Mutating a minibinder against archease

The target was the protein archease from the TACK group.

Target sequence: MHRNKKFKFLEHTADVYIASYGKNIEEAFENAASAMFEVMTNTKKINPSFEESITVEAKDELALLYNWLEALLVNFEIKNMLYSKFKIFPFKKNPDSLIIEAKAWGELFDPKKHTQKVGVKAVTYHRMEIIKKRNEVILEFILDI

Starting binder sequence: MSEERRRELEREAAELIERILELFKEMNRALLRGEDERFDALHRVFIELRQRLREVHAELRAQ

This is the structural model for those sequences.
């Protein structure tokens, strides 16, 4: 029986510890974003009605993962947007940086529609890892709740 | 809540948003340049302001 696994919650005493999976790094980053919003609400209840463009830049892939997730969380906090669908184009490489160009789809948070599960305070570098296997990329990270 | 209180919270939210976005840009520059000490200092303030914004938004949504 085949399963396509996007992410898995790892055991932790004070925070949410996540493993997300993809066939490549872009897909793993997309699924990491999905996992973060699933911590906060039922993403099946988020209509992907509005499209936003997101660009982040960082020195390396770990910093890029941090910036990717934090930018989305900041957008939620500032614009009250919840996201349920993501598309990351292949990373752009500059001489000294990596760039994500992405689209995210979602809708405004509506407390009558969107269950509030757990609030995420921040994305942390603690235990953040990118594990590249022959046909799979695994991201491990912790969300501060 | 009174209309005066609502306007006050809306003003505070706008100020917080402006500062949060500015801090995020500064943090991204520090991170790109490997300026760890500056990043850490900015990050502490960034997290504090975001917490306050969440509280302001929660109060505005109460009812």
């Amino acid at each position: 029986m085949h399963r396509n696994k996007k992410f898995k919650f790892l055991e932790h005493t004070a925070d949410v510890y996540i493993a997300s999976y993809g066939k490549n790094i872009e897909e793993a980053f997309e699924n990491a974003a999905s996992a973060m919003f699933e911590v906060m609400t039922n993403t099946k209840k988020i209509n992907p009605s509005f499209e936003e463009s997101i660009t982040v830049e960082a020195k390396d892939e770990l910093a890029l993962l941090y910036n990717w997730l934090e930018a989305l969380l900041v957008n939620f906090e500032i614009k009250n947007m919840l996201y349920s669908k993501f598309k990351i184009f292949p990373f752009k490489k500059n001489p000294d940086s990596l760039i994500i160009e992405a689209k995210a789809w979602g809708e405004l948070f509506d407390p009558k529609k969107h269950t509030q599960k757990v609030g995420v305070k921040a994305v942390t570098y603690h235990r953040m890892e990118i594990i590249k296997k022959r046909n799979e990329v695994i991201l491990e990270f912790i969300l501060d709740i | 809540m009174s209309e005066e209180r609502r306007r006050e919270l809306e003003r505070e939210a706008a100020e917080l948003i402006e500062r949060i976005l500015e801090l995020f840009k500064e943090m991204n520059r520090a991170l790109l340049r490997g300026e760890d000490e500056r990043f850490d200092a900015l990050h502490r303030v960034f997290i504090e302001l975001r917490q306050r914004l969440r509280e302001v938004h929660a109060e505005l949504r109460a009812q």

Every structure and binding outcome described here was computed rather than measured.

Mutant 1. The L21->V/L31->F variant was predicted to associate less readily than the starting binder, which remained the working design. In the binder's first helix, L21 had rested against target I78 and L31 against target A63. The mutant could not be placed reliably, so neither the shorter valine nor the bulkier phenylalanine could be singled out.

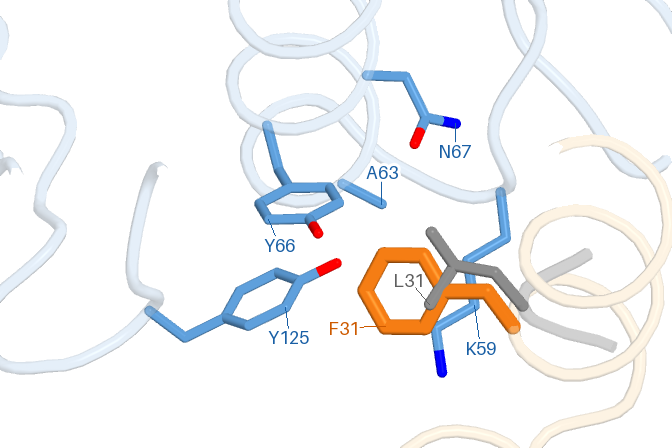
L31->F near target A63 and Y66, with the old side chain gray, the new one orange and target residues blue. Dashes in these pictures mark polar contacts in a single prediction; only those that persist from model to model count as bonds in the text.

Mutant 2. The predicted effect of F24->V/R61->F on affinity was detrimental. Binder F24 had covered target E70 and A71, while R61, late in the second helix, had hydrogen-bonded to target N80 and touched F109. No dependable complex emerged, but valine offered less surface and phenylalanine could not make that hydrogen bond.

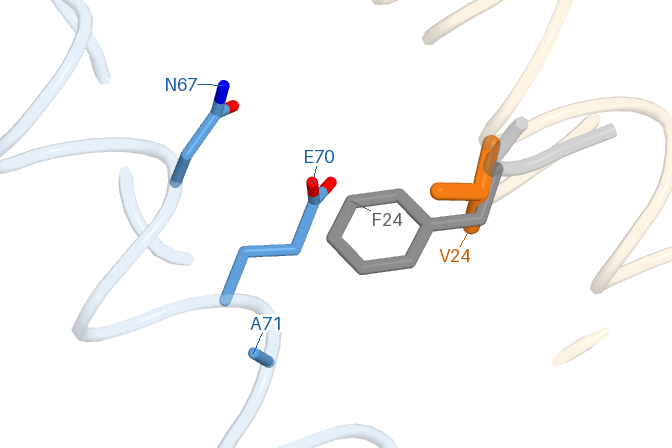
F24->V beside target N67, E70 and A71.

Mutant 3. Variant I20->M/F46->Q behaved in the model as a severely compromised binder. Binder I20 had only grazed target V74 and I78, whereas F46, in the second helix, had leaned on V74. The new binding geometry was uncertain; a polar amide was plausibly a poor substitute for a ring against valine.

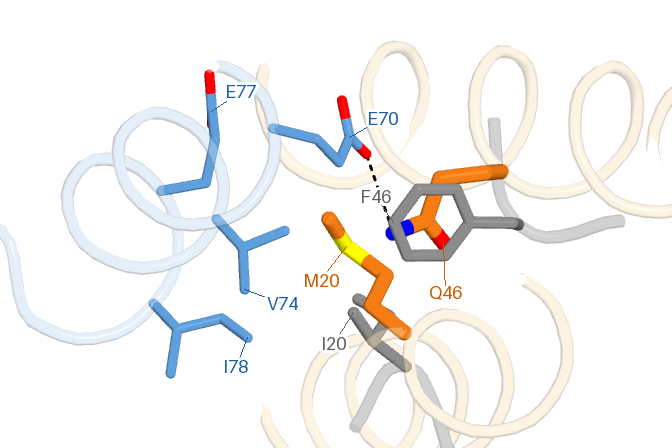
F46->Q and I20->M with target E70, V74, E77 and I78.

Mutant 4. With L31->Q/R50->K, the binder was predicted to outperform the working design by a wide margin. Q31 kept leucine's contact with target A63, reached A58 and K59, and hydrogen-bonded to the K59 backbone, as a hydrocarbon side chain cannot. K50 preserved arginine's salt bridges to target E70 and E77 but gave up its contacts with V74 and the K121 backbone. Elsewhere, binder F46 gained target E70 and binder R61 left target F109. The new backbone bond offered a likely explanation, although neither mutation was tested alone. This became the working design.

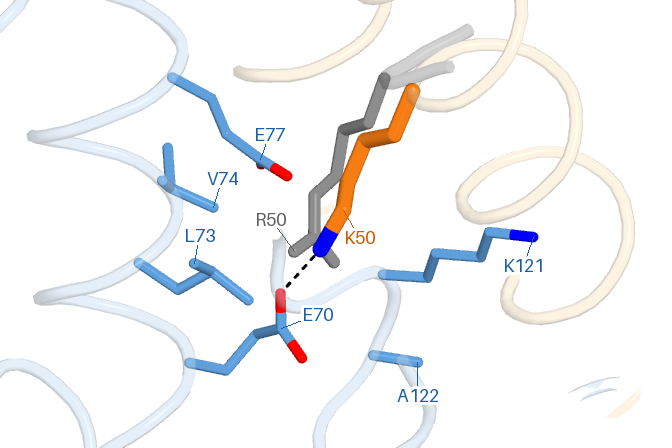
R50->K among target E70, V74, E77 and K121.

Mutant 5. For K50->E/R54->H, the model indicated greatly impaired binding. Binder K50 had paired with target E70 and E77, and R54, a helical turn away, with E77. No trustworthy arrangement was found, consistent with putting an acid opposite two acids and replacing arginine with a mostly neutral histidine.

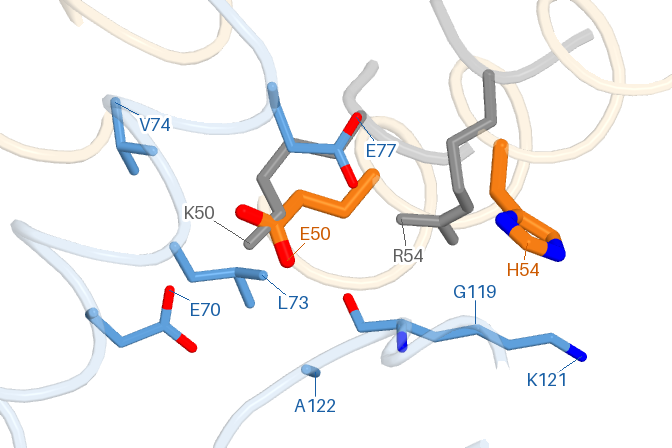
K50->E and R54->H near target E70, E77 and K121.

Mutant 6. Q31->L/L32->A sent predicted binding sharply down. Restoring leucine removed the amide that had bonded to the target's K59 backbone, and alanine shortened the side chain that had lain against target E57 and A58. The complex was poorly defined, and either loss could have loosened this end of the first helix.

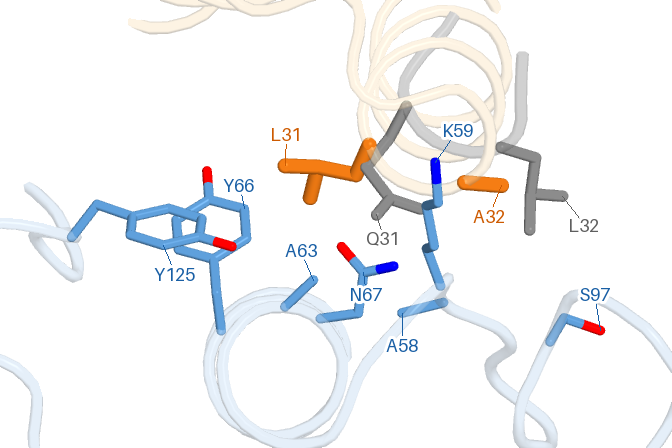
Q31->L and L32->A near target A58, K59 and A63.

Mutant 7. The F46->L/R54->E variant was expected to associate far less readily than the working design. Binder F46 had spanned target E70 and V74, and R54 had bridged to target E77 while lying along K121. The model settled on no clear placement. Repulsion from E77 was a plausible cause, as was the smaller surface of leucine.

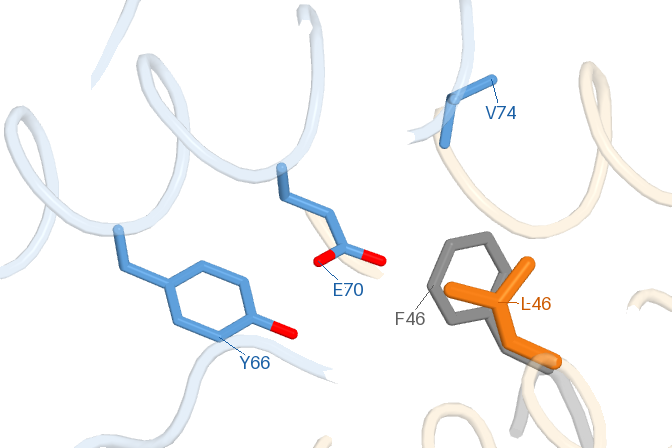
F46->L with target Y66, E70 and V74.

Mutant 8. The computed effect of I20->E/N28->S/D36->A on affinity was strongly detrimental. In the working design, I20 touched target I78, N28 hydrogen-bonded to target N67, and D36 had no lasting partner. With the mutant's position unresolved, suspicion fell on the new charge beside I78 or the short reach of serine.

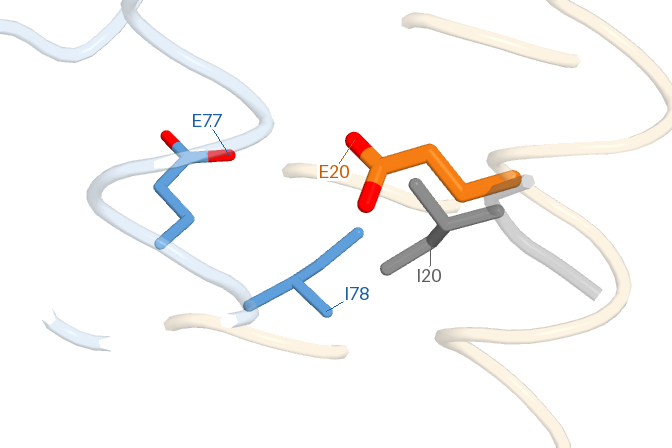
I20->E beside target E77 and I78.

Mutant 9. Variant H43->W/F46->R was modelled as a badly compromised binder. Binder H43 had hydrogen-bonded to target Y66, close to where F46 met target E70 and V74. No reliable complex formed. Tryptophan may have crowded the site, and any attraction of arginine to E70 apparently did not make up for the other changes.

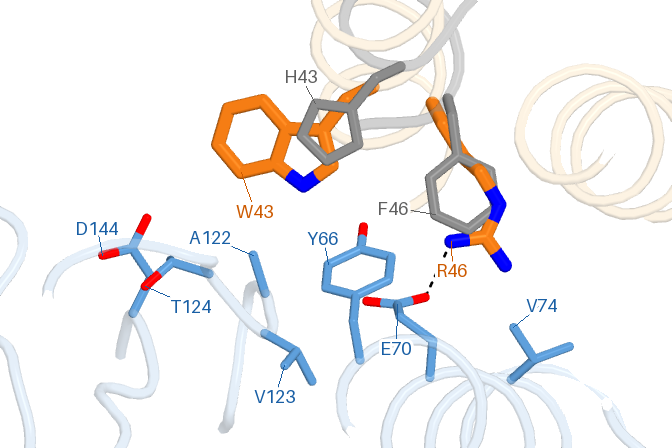
F46->R and H43->W near target Y66, E70, V74 and T124.

Mutant 10. With F46->H/H57->K/R61->E, the binder was predicted to underperform the working design. H46 hydrogen-bonded to target E70 but lost the ring's snug contact with E70 and V74. K57 bonded to target N80 and the E77 backbone, which histidine had only brushed, while position 61 stayed unengaged. Binder M27, I47 and R54 gained contact with target Y66, A122 and E77, respectively, but K50 lost E77 altogether. The additions seemingly did not repay the lost nonpolar contact and salt bridge.

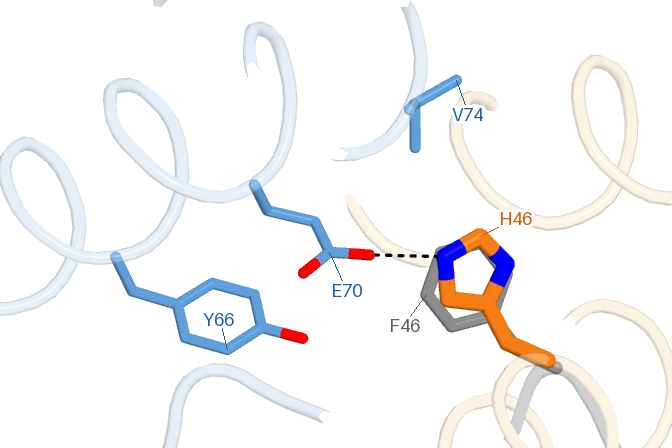
F46->H with target Y66, E70 and V74.

Mutant 11. The model gave much weaker binding for L53->F/R54->W. Binder position 53 remained marginal, with phenylalanine merely skimming target E77. W54 held no persistent contact, forfeiting arginine's salt bridge to E77 and its contact with target K121. That loss probably mattered most, and it came despite new contacts from binder M27 and L32 to target Y66 and K59.

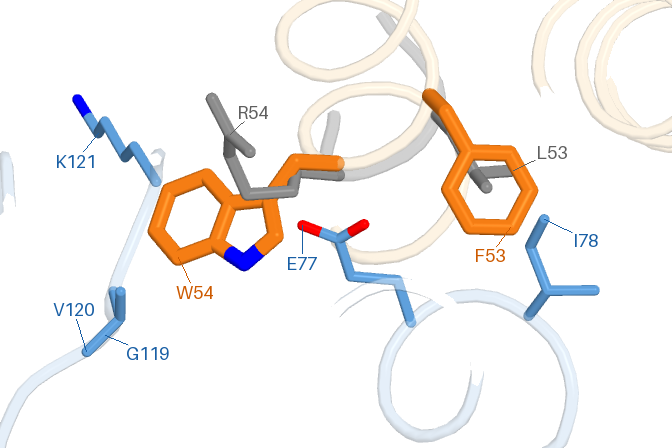
R54->W and L53->F near target E77, I78 and K121.

Mutant 12. D36->N/Q51->N left predicted binding about level. Binder position 36 had no regular partner before or after, and shortening Q51 removed only a glancing contact with target K121. Both positions appeared peripheral, and the working design was kept.

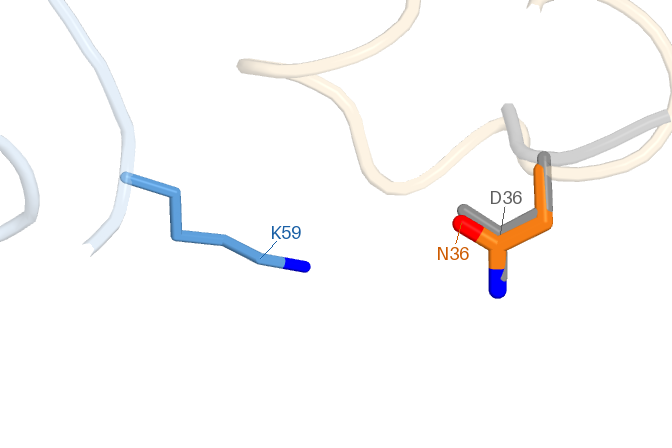
D36->N shown with target K59.

Mutant 13. The Q31->V/F39->I/F46->L variant was predicted to associate much less readily. Valine could not reproduce the bond from binder Q31 to the target's K59 backbone. The other mutations removed rings, one lightly touching target Y66 and Y125, the other covering target E70 and V74. An uncertain complex left the individual costs unknown.

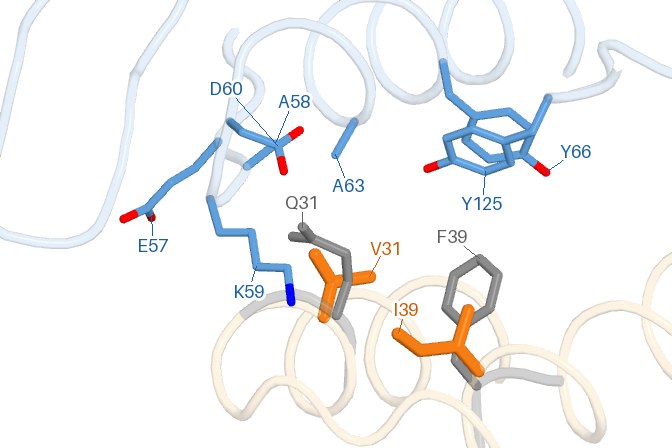
Q31->V and F39->I, overlaid on the earlier design's pose, near target K59, A63, Y66 and Y125.

Mutant 14. The expected effect of N28->D/Q31->H on affinity was highly detrimental. D28 still hydrogen-bonded to target N67, and binder I47 gained target A122. H31 touched target K59 and A63 but lost A58 and the backbone hydrogen bond. The rigid ring perhaps could not follow glutamine's path, though the added charge at 28 may also have contributed.

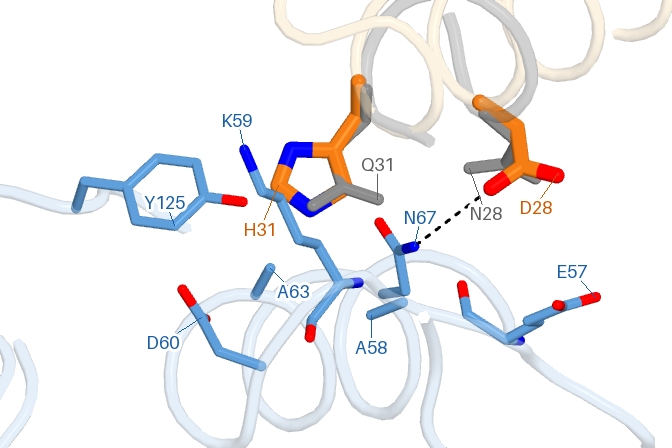
Q31->H and N28->D near target A58, K59, A63 and N67.

Mutant 15. Variant Q31->L/F46->Y behaved computationally as a greatly compromised binder. Y46 retained contact with target E70 and V74 and added a hydrogen bond to E70. L31, however, abandoned target A58, K59 and A63 for Y125. Binder K50 gained a bond to the target's K121 backbone, while binder H43 lost its bond to Y66. The result again suggested that position 31 needed its hold on the K59 loop, without clearing the tyrosine.

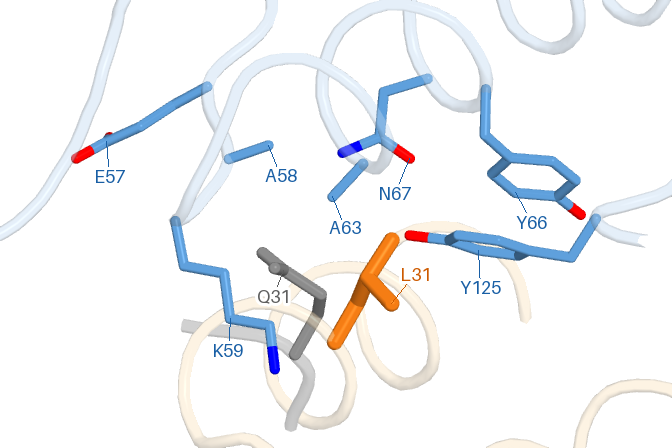
Q31->L with target A58, K59, A63 and Y125.

Mutant 16. With I17->W/L32->M/F39->V, the binder was predicted to fall far short of the working design. Binder I17 had met target I78, L32 had met target E57 and A58, and F39 had sat lightly by target Y66 and Y125. All three stayed hydrophobic but changed shape. No convincing placement resulted, and the contacts did not identify a cause.

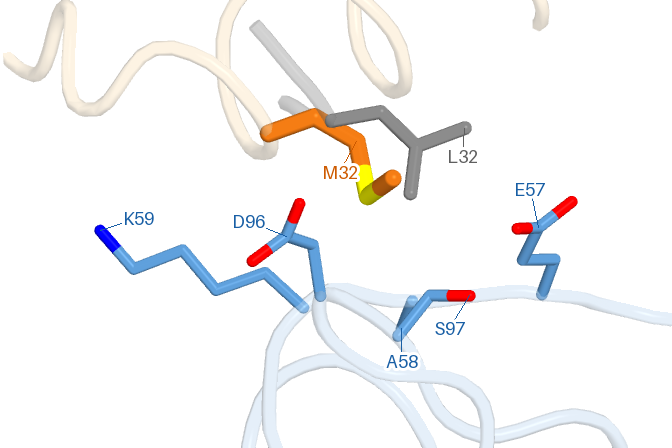
L32->M near target E57, A58 and K59.

Mutant 17. For F39->T/F46->P, the model indicated severely impaired binding. The binder lost the ring near target Y66 and Y125 and the one over target E70 and V74. The complex was indeterminate, and proline, which lacks a backbone NH, may also have distorted the second helix.

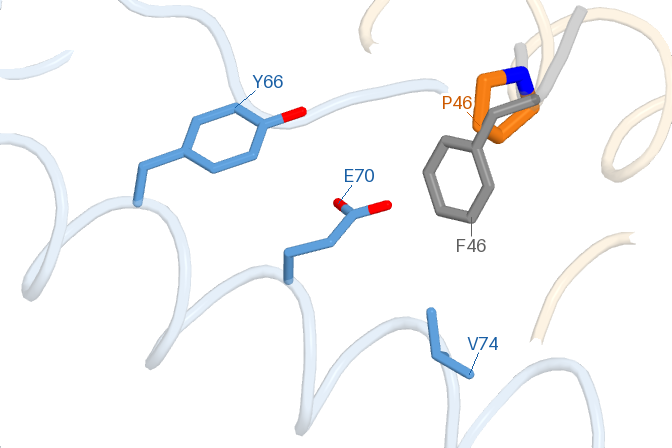
F46->P with target Y66, E70 and V74.

Mutant 18. L21->E/N28->Q/Q31->E moved predicted binding up. E21 still lay against target I78, presumably through its methylene groups, and Q28 exchanged a hydrogen bond to target N67 for close contact. E31 kept glutamine's contacts with target A58, K59 and A63, including the backbone bond, despite the like charge of target D60 nearby. Binder F24 gained target N67, and binder M27 gained target Y66. A closer fit of the first helix may have explained the gain, but no single mutation could be credited. All three were carried forward.

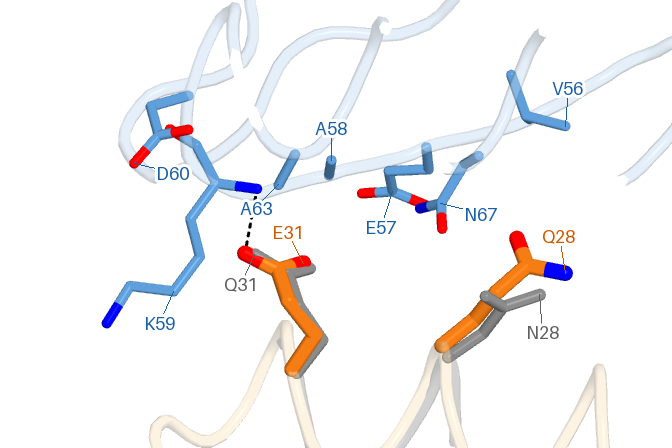
Q31->E and N28->Q near target K59, D60, A63 and N67.

Mutant 18 was the best design overall, with a confidently modelled interface and far better predicted binding than the start. Its net mutations were L21->E/N28->Q/L31->E/R50->K.

Final binder sequence: MSEERRRELEREAAELIERIEELFKEMQRAELRGEDERFDALHRVFIELKQRLREVHAELRAQ

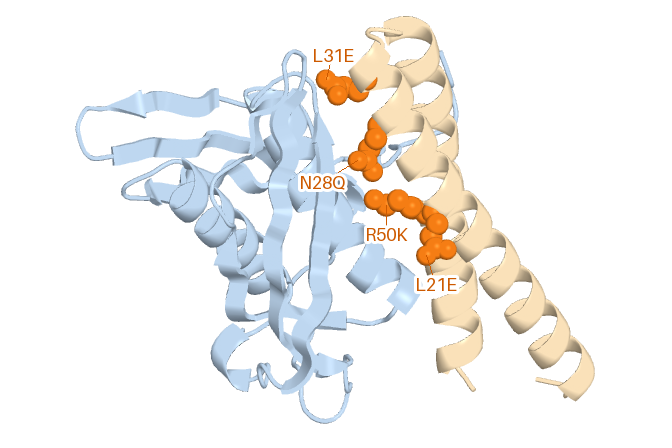
The final complex, with the target pale blue, the binder pale orange and side chains that differ from the start as orange spheres.

The predictions favored three main features against this target. The first was glutamine or glutamate at binder position 31, long and flexible enough to hydrogen-bond to the target's K59 backbone. The second was positive charge facing the target's acidic helix, with binder K50 bridging E70 and E77 and binder R54 bridging E77. The third was phenylalanine at binder position 46, over target E70 and V74. Supporting contacts came from binder I17 and the stem of E21 on target I78, F24 on target N67, E70 and A71, M27 on target Y66, Q28 on target N67, L32 on target E57 and A58, and F39 on target Y125.

The predictions disfavored mutants with a hydrophobic residue or histidine at binder position 31, without positive charge at 50 or 54, or with any of the tested replacements for F46, while conservative changes at 36 and 51 were tolerated. Because mutations always came in groups, these preferences remained inferences about individual positions.